User: My target is a BglB-family transcriptional antiterminator from Gammaproteobacteria, and my binder is a nanobody.

Target sequence: MPTHFRVVDKPMDQQTLFAELCQQLLEEGFVDAEFHASVVEREAIVSTMLGDGIALPHSLGLLAKKTVVYTVIAPQGIAWGDETAHLIFLLAISKREYEEAMAIYDIFVTFLRERAMSRLAATRSFDEFKTVAMECVSRF

Starting nanobody: QVQLVESGGALVQPGGSLRLSCAASGFTSPIYAMRWYRQAPGKEREWVAGMYKHFEEGSYEDSVKGRFTISRDDARNTVYLQMNSLKPEDTAVYYCNVQSYRDYWGQGTQVTVSS

The predicted pose of the binder on its target:
């Protein structure tokens, strides 16, 4: 969704990123107020870095009212534990839609297999990102 | 070398229970997902349940929700499928699928639900 796509081309930390994204999702009705703190708590247990600069932050449990994936490109990177994230997918997942959301997980693994992070992180619009993402998936 | 060892398939009566297991060994790359599929006679293989790296919740195909429970033992790279309230339509060969750099498949274990 274009409204759930952001390029962060300035210094930013994980705490500020989580606060801004979660506030938008709260205002839009995708989540309730406890979601932000749950995302912070989940990340603190063990990093959601999947690999190759790709992170999948999400809540403890399935707290969303409606499912959405918020895509963030961070060309300068955002510190993520001892690593750096350049492609961040914040997952707000409802209990009702968990199975559908996990079908998207294969797409994230495909990005790792195709070593697509650099190409995806070089995009600067939702349409450009979608085009590159679809090219990566169709090769499989 | 990668090995998937499935076990637990049996003949049971309707309403019965079975627990399947799949022990994975020999992986040099991370395991991203561990799943169960099944194939009934004359039908295509279908996904049943999955567990995904970083997520603690199991995912399930609609017809098995509330009856089947997927779980994993990360220390042993083993995935389990607890099957309760079994029905004749659950009769199938059940396959373990492990997703890493490639998808790997077990040889299957037969589950037969018959009165």
């Amino acid at each position: 969704m274009p409204t759930h796509f952001r390029v962060v081309d300035k210094p930013m930390d994980q705490q500020t990123l989580f606060a801004e994204l979660c506030q938008q999702l709260l205002e839009e009705g995708f989540v309730d107020a406890e979601f932000h703190a749950s995302v912070v708590e989940r990340e603190a247990i063990v990093s959601t870095m999947l690999g190759d600069g790709i992170a999948l932050p999400h809540s403890l449990g399935l707290l969303a009212k409606k499912t959405v994936v918020y895509t963030v490109i961070a060309p300068q990177g955002i510190a993520w534990g001892d690593e750096t994230a350049h492609l961040i997918f914040l997952l707000a997942i409802s209990k009702r839609e968990y199975e559908e959301a996990m079908a998207i997980y294969d797409i994230f693994v495909t990005f790792l297999r195709e070593r697509a992070m650099s190409r995806l992180a070089a995009t600067r619009s939702f349409d450009e990102f979608k085009t590159v993402a679809m090219e990566c998936v169709s090769r499989f | 070398q990668v090995q998937l060892v499935e076990s637990g398939g049996a003949l049971v009566q309707p309403g019965g229970s079975l627990r399947l297991s799949c022990a994975a060994s020999g992986f040099t790359s991370p395991i991203y997902a561990m799943r169960w599929y099944r194939q009934a006679p004359g039908k295509e293989r279908e996904w049943v349940a999955g567990m995904y790296k970083h997520f603690e919740e199991g995912s399930y195909e609609d017809s098995v929700k509330g009856r089947f429970t997927i779980s994993r033992d990360d220390a042993r790279n083993t995935v389990y499928l607890q099957m309760n309230s079994l029905k004749p339509e659950d009769t199938a060969v059940y396959y373990c699928n492990v997703q890493s750099y490639r998808d790997y498949w077990g040889q299957g274990t037969q589950v037969t639900v018959s009165s």

What does the site look like?

Model: It combines helices, loops and a little strand. The target offers hydrophobic side chains such as Leu50, Leu62, Met102 and Val109, the rings of Tyr98 and Tyr105, and charges including Glu99, Asp106 and Arg113. Numbering runs sequentially along each chain, with no antibody scheme. All structures and binding effects here are computed, not measured.

User: The binder's Tyr52, in CDR2, rests against target Met102 and Tyr105. What does Y52I do?

Model: Predicted binding is much weaker than for the starting design. No reliable pose emerges, so the new contacts are unknown. A short, branched isoleucine probably cannot cover the surface that the flat ring does.

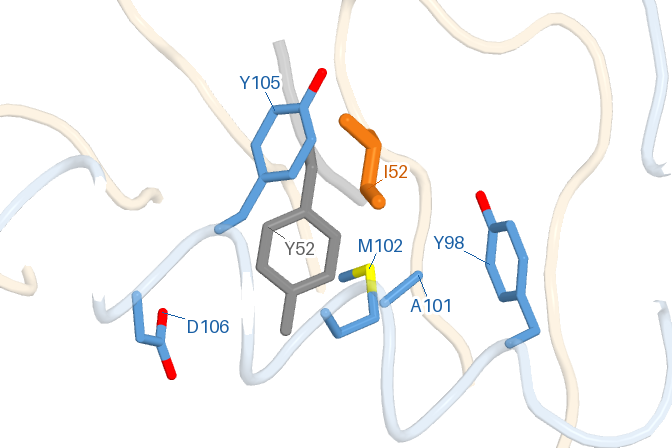
Y52I, with the old side chain gray, the new one orange, and target residues including Met102 and Tyr105 blue. These views use one predicted model apiece and draw its polar contacts as dashes; the text counts only contacts that most of the models share.

User: Nearby, binder His54 touches target Thr48 and Leu50 and makes backbone-mediated hydrogen bonds with Arg42, Met49 and His58. How about H54Y?

Model: This is expected to reduce affinity sharply. The complex cannot be modelled with confidence, but histidine sits closely against the target's loops, and a longer tyrosine may not fit their hydrogen-bonding geometry.

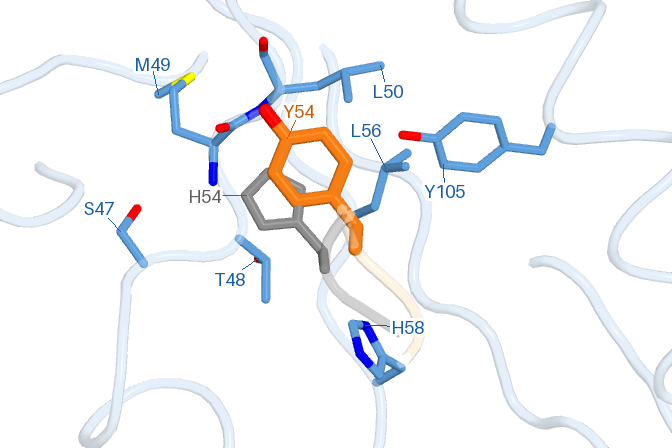
H54Y laid onto the earlier design's pose, with target Thr48, Met49, Leu50 and His58 among the residues shown.

User: Gly58 in CDR2 only grazes target Tyr98 and Glu99. What happens with G58R?

Model: The modelled interaction gets weaker. Arginine merely brushes Tyr98 and forms no salt bridge with Glu99. Binder His54 gains contacts with target Tyr105, as does binder Tyr101 with Leu112, but the hydrogen bonds from binder Lys53 to Tyr105 and His54 to Met49 disappear. Replacing a flexible glycine may shift the loop.

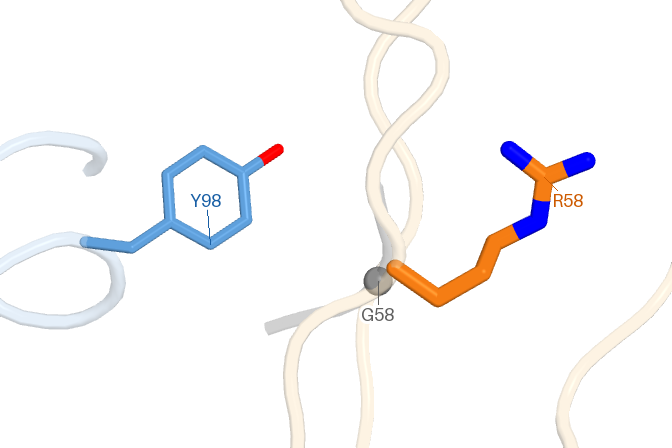
G58R beside target Tyr98.

User: What about Y52W, changing the ring that lies against target Met102 and Tyr105?

Model: It is expected to hurt badly, leaving the starting design as the running best. There is no trustworthy pose to inspect, though tryptophan's double ring may be the wrong shape for the space tyrosine occupies.

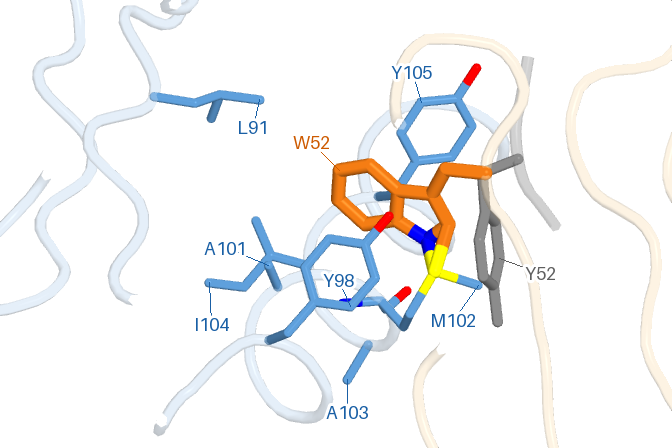
Y52W among target residues including Leu91, Tyr98, Met102 and Tyr105.

User: Glu57 in CDR2 lies against target Leu62 and Tyr98, with a backbone hydrogen bond to the latter. How does E57L fare?

Model: Predicted binding is stronger, and this design becomes the running best. Leucine keeps the same partners and the backbone bond. The likely gain is chemical: a nonpolar side chain suits a leucine and an aromatic ring, whereas a carboxylate there pays for shedding water without finding a countercharge.

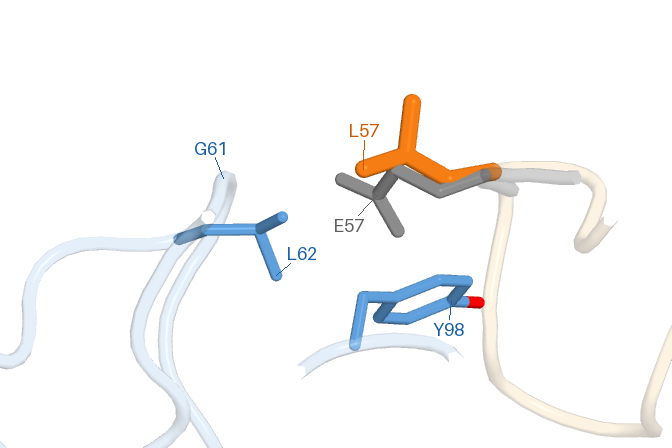
E57L with target Gly61, Leu62 and Tyr98.

User: In that design, CDR1's Tyr32 contacts target Leu50, Val109 and Leu112 and has a backbone hydrogen bond to Tyr105. What does adding Y32F do?

Model: The mutation is expected to enhance affinity, so the running best is now E57L+Y32F. Phenylalanine retains all those contacts, and binder Tyr101 newly settles against target Leu112 and Arg113. Dropping the hydroxyl plausibly makes the ring a better match for its three aliphatic neighbours.

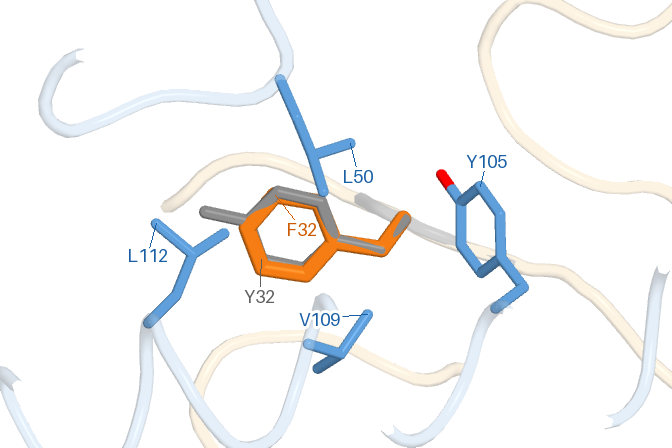
Y32F with target Leu50, Tyr105, Val109 and Leu112.

User: Gln99 in CDR3 hydrogen-bonds to target Asp106 and touches Val109. What about Q99E?

Model: The modelled interaction gets far weaker than the running best's, and the nanobody's placement becomes uncertain. Glutamate has nearly the same shape, but replaces a hydrogen-bond donor with a negative charge, which probably repels Asp106.

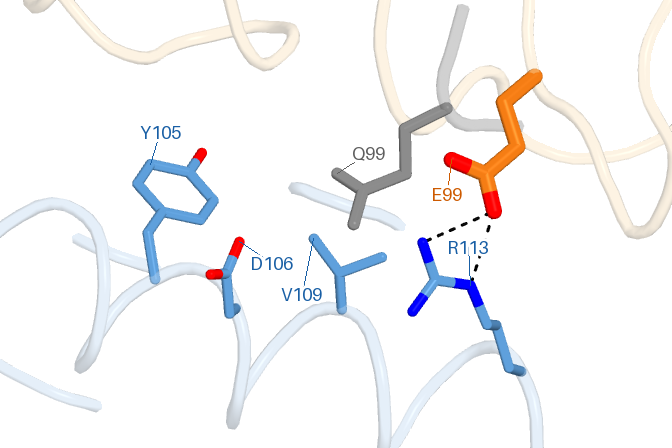
Q99E with target Tyr105, Asp106, Val109 and Arg113.

User: Asp103, also in CDR3, forms a salt bridge with target Arg113. What follows from D103R?

Model: A large drop in affinity is predicted. The new arginine finds no lasting partner, and three other hydrogen bonds go: binder Phe32 to target Tyr105, Gln99 to Asp106, and Ser100 to Arg113. Turning an attractive pair into two positive charges likely unsettles the surrounding interface.

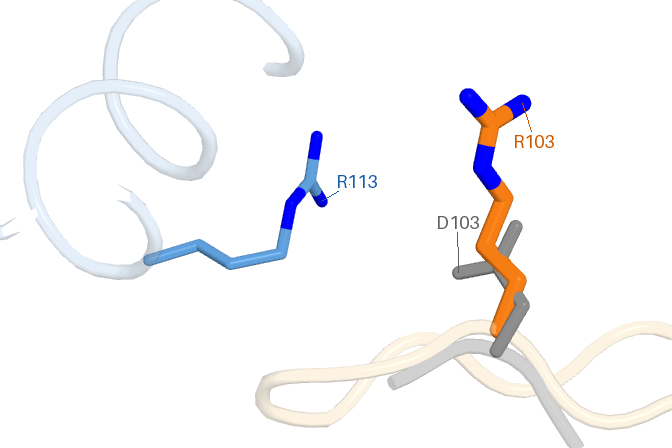
D103R beside target Arg113.

User: CDR3's Ser100 has a backbone hydrogen bond to target Arg113. How does S100Y compare with the running best?

Model: Predicted binding is weaker. The backbone bond survives and binder Ser59 picks up target Met102, but binder Tyr101 no longer leans on Leu112 and Arg113. The bulky ring seems to disturb its neighbour while adding no contact of its own.

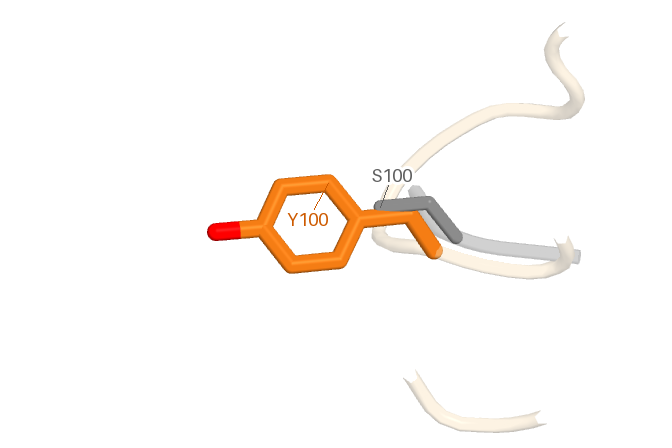
S100Y, with no target residue near enough to be drawn.

User: And D103S, at the aspartate that pairs with target Arg113?

Model: That is expected to reduce affinity greatly, and it yields no dependable pose. Since neutral serine and positive arginine both fare poorly, losing the salt bridge is the simplest shared explanation.

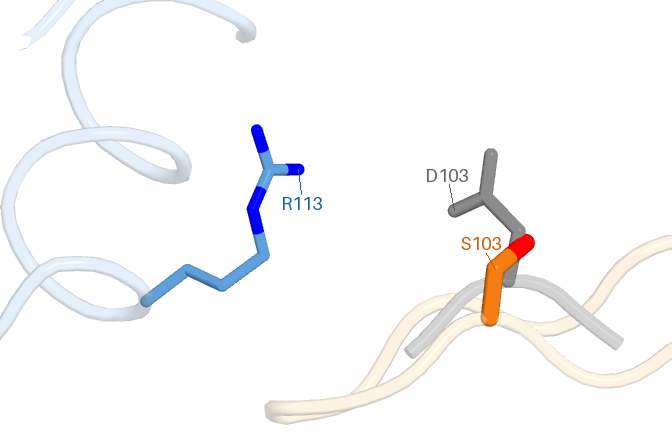
D103S beside target Arg113.

User: What does S100D do, given the serine's backbone bond to target Arg113?

Model: It is expected to hurt. Aspartate loses that bond, forms no salt bridge with Arg113, and only skims target Val109. Binder Gln99 also loses its hydrogen bond to Asp106. A nearby opposite charge is apparently of little use unless the loop points the side chain toward it.

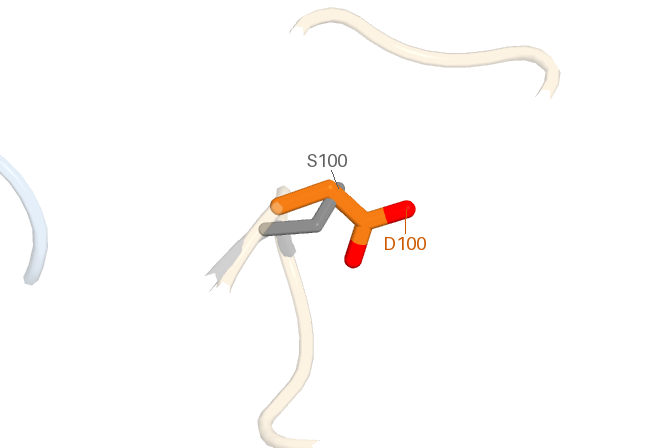
S100D, with no target residue within drawing range.

User: How about Y52M, putting a flexible chain where tyrosine meets target Met102 and Tyr105?

Model: The modelled interaction gets much weaker, with no convincing arrangement of the complex. Methionine is hydrophobic and adaptable, but presumably cannot reproduce tyrosine's rigid face and polar tip.

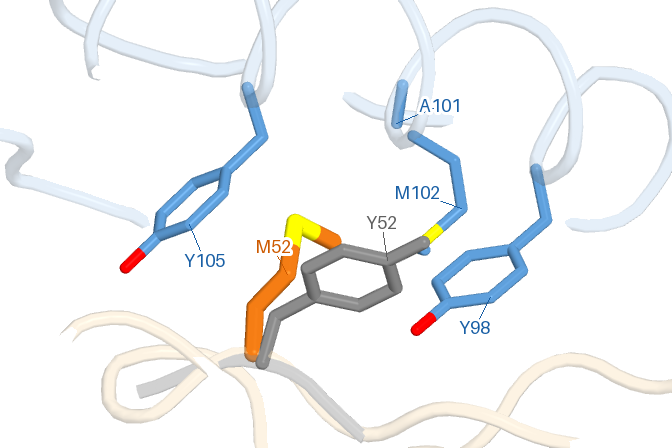
Y52M with target Tyr98, Ala101, Met102 and Tyr105.

User: Y52F removes just the hydroxyl from that ring against Met102 and Tyr105. What is the result?

Model: Predicted binding is far weaker. Phenylalanine keeps both partners and also reaches target Asp106 and Val109. Elsewhere, binder Glu56 gains a salt bridge to target Arg42, Phe32 trades Leu50 and its Tyr105 bond for Arg113, and His54 leaves Thr48. The hydroxyl may help seat the nanobody, although no hydrogen bond from it to the target is seen, so the contacts do not fully explain the loss.

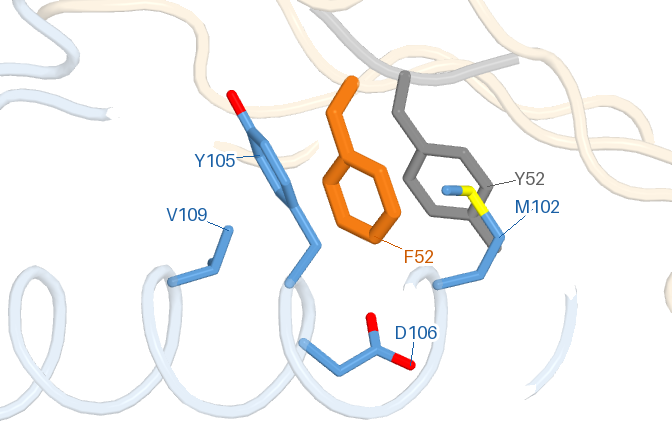
Y52F with target Met102, Tyr105, Asp106 and Val109.

User: What about S100N, a neutral amide at the position backbone-bonded to target Arg113?

Model: Affinity is expected to fall. Asparagine loses the bond and makes only glancing contact with target Val109 and Arg113. Binder Ser59 gains Met102, but Gln99 again loses its bond to Asp106. All three replacements are larger than serine, suggesting that this loop sits best with a small residue here.

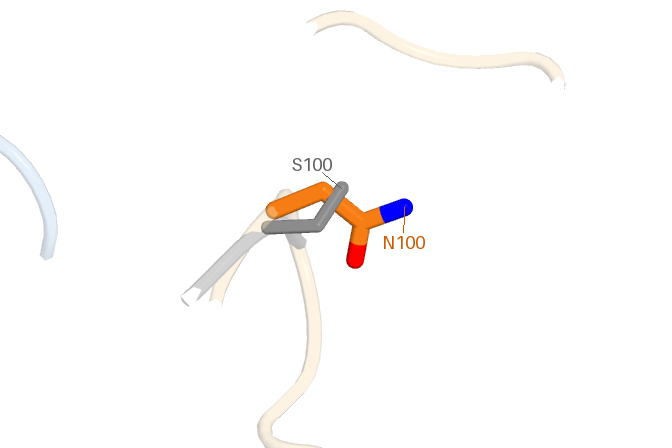
S100N, with no target residue close enough to appear.

User: Arg102 in CDR3 hardly reaches target Arg113. What does R102K do?

Model: Predicted binding is essentially unchanged, and the mutation is not carried forward. Lysine is just as marginal against Arg113, though binder His54 adds a contact with target Met49. Keeping the charge at a peripheral position probably alters little.

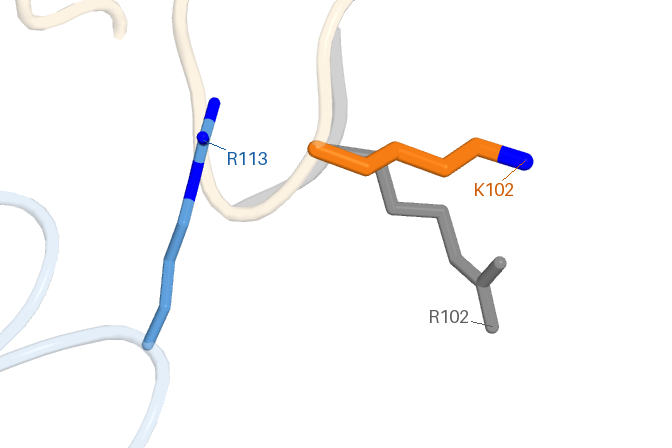
R102K beside target Arg113.

User: Which design is best overall?

Model: E57L+Y32F. Its predicted binding is much stronger than the starting design's, and its interface is modelled with moderate confidence.

Its sequence: QVQLVESGGALVQPGGSLRLSCAASGFTSPIFAMRWYRQAPGKEREWVAGMYKHFELGSYEDSVKGRFTISRDDARNTVYLQMNSLKPEDTAVYYCNVQSYRDYWGQGTQVTVSS

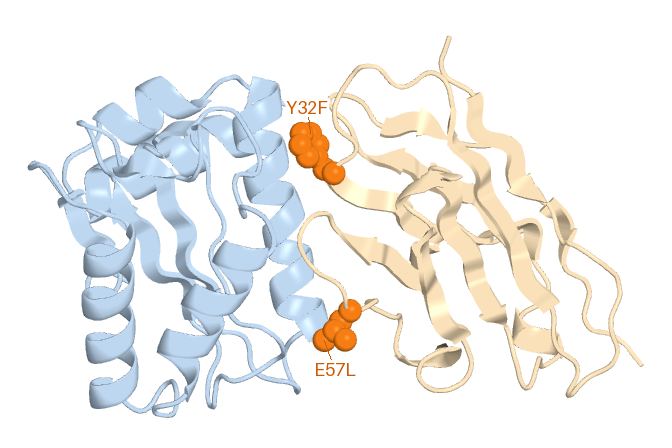
The whole final complex, with the target pale blue, the binder pale orange, and the E57L+Y32F side chains as orange spheres.

User: So what does this target want from a binder?

Model: The predictions favor nonpolar side chains on its hydrophobic patches: binder Phe32 against target Leu50, Val109 and Leu112, and Leu57 against Leu62 and Tyr98. Both mutations keep their existing partners and appear to match them better.

In CDR2, they favor tyrosine specifically at 52, against target Met102 and Tyr105, along with histidine at 54 and glycine at 58. In CDR3, they favor a hydrogen-bond donor at 99 for target Asp106, a small serine at 100, and an acid at 103 for Arg113, while 102 accepts lysine or arginine. Binder Phe55 adds packing, and Arg35 and Lys65 form salt bridges with target Asp106 and Glu99, but no mutation tests these three.

The models argue against replacing Tyr52, even conservatively, adding bulk at 54, 58 or 100, placing an acid opposite target Asp106, or taking away the acid that pairs with target Arg113.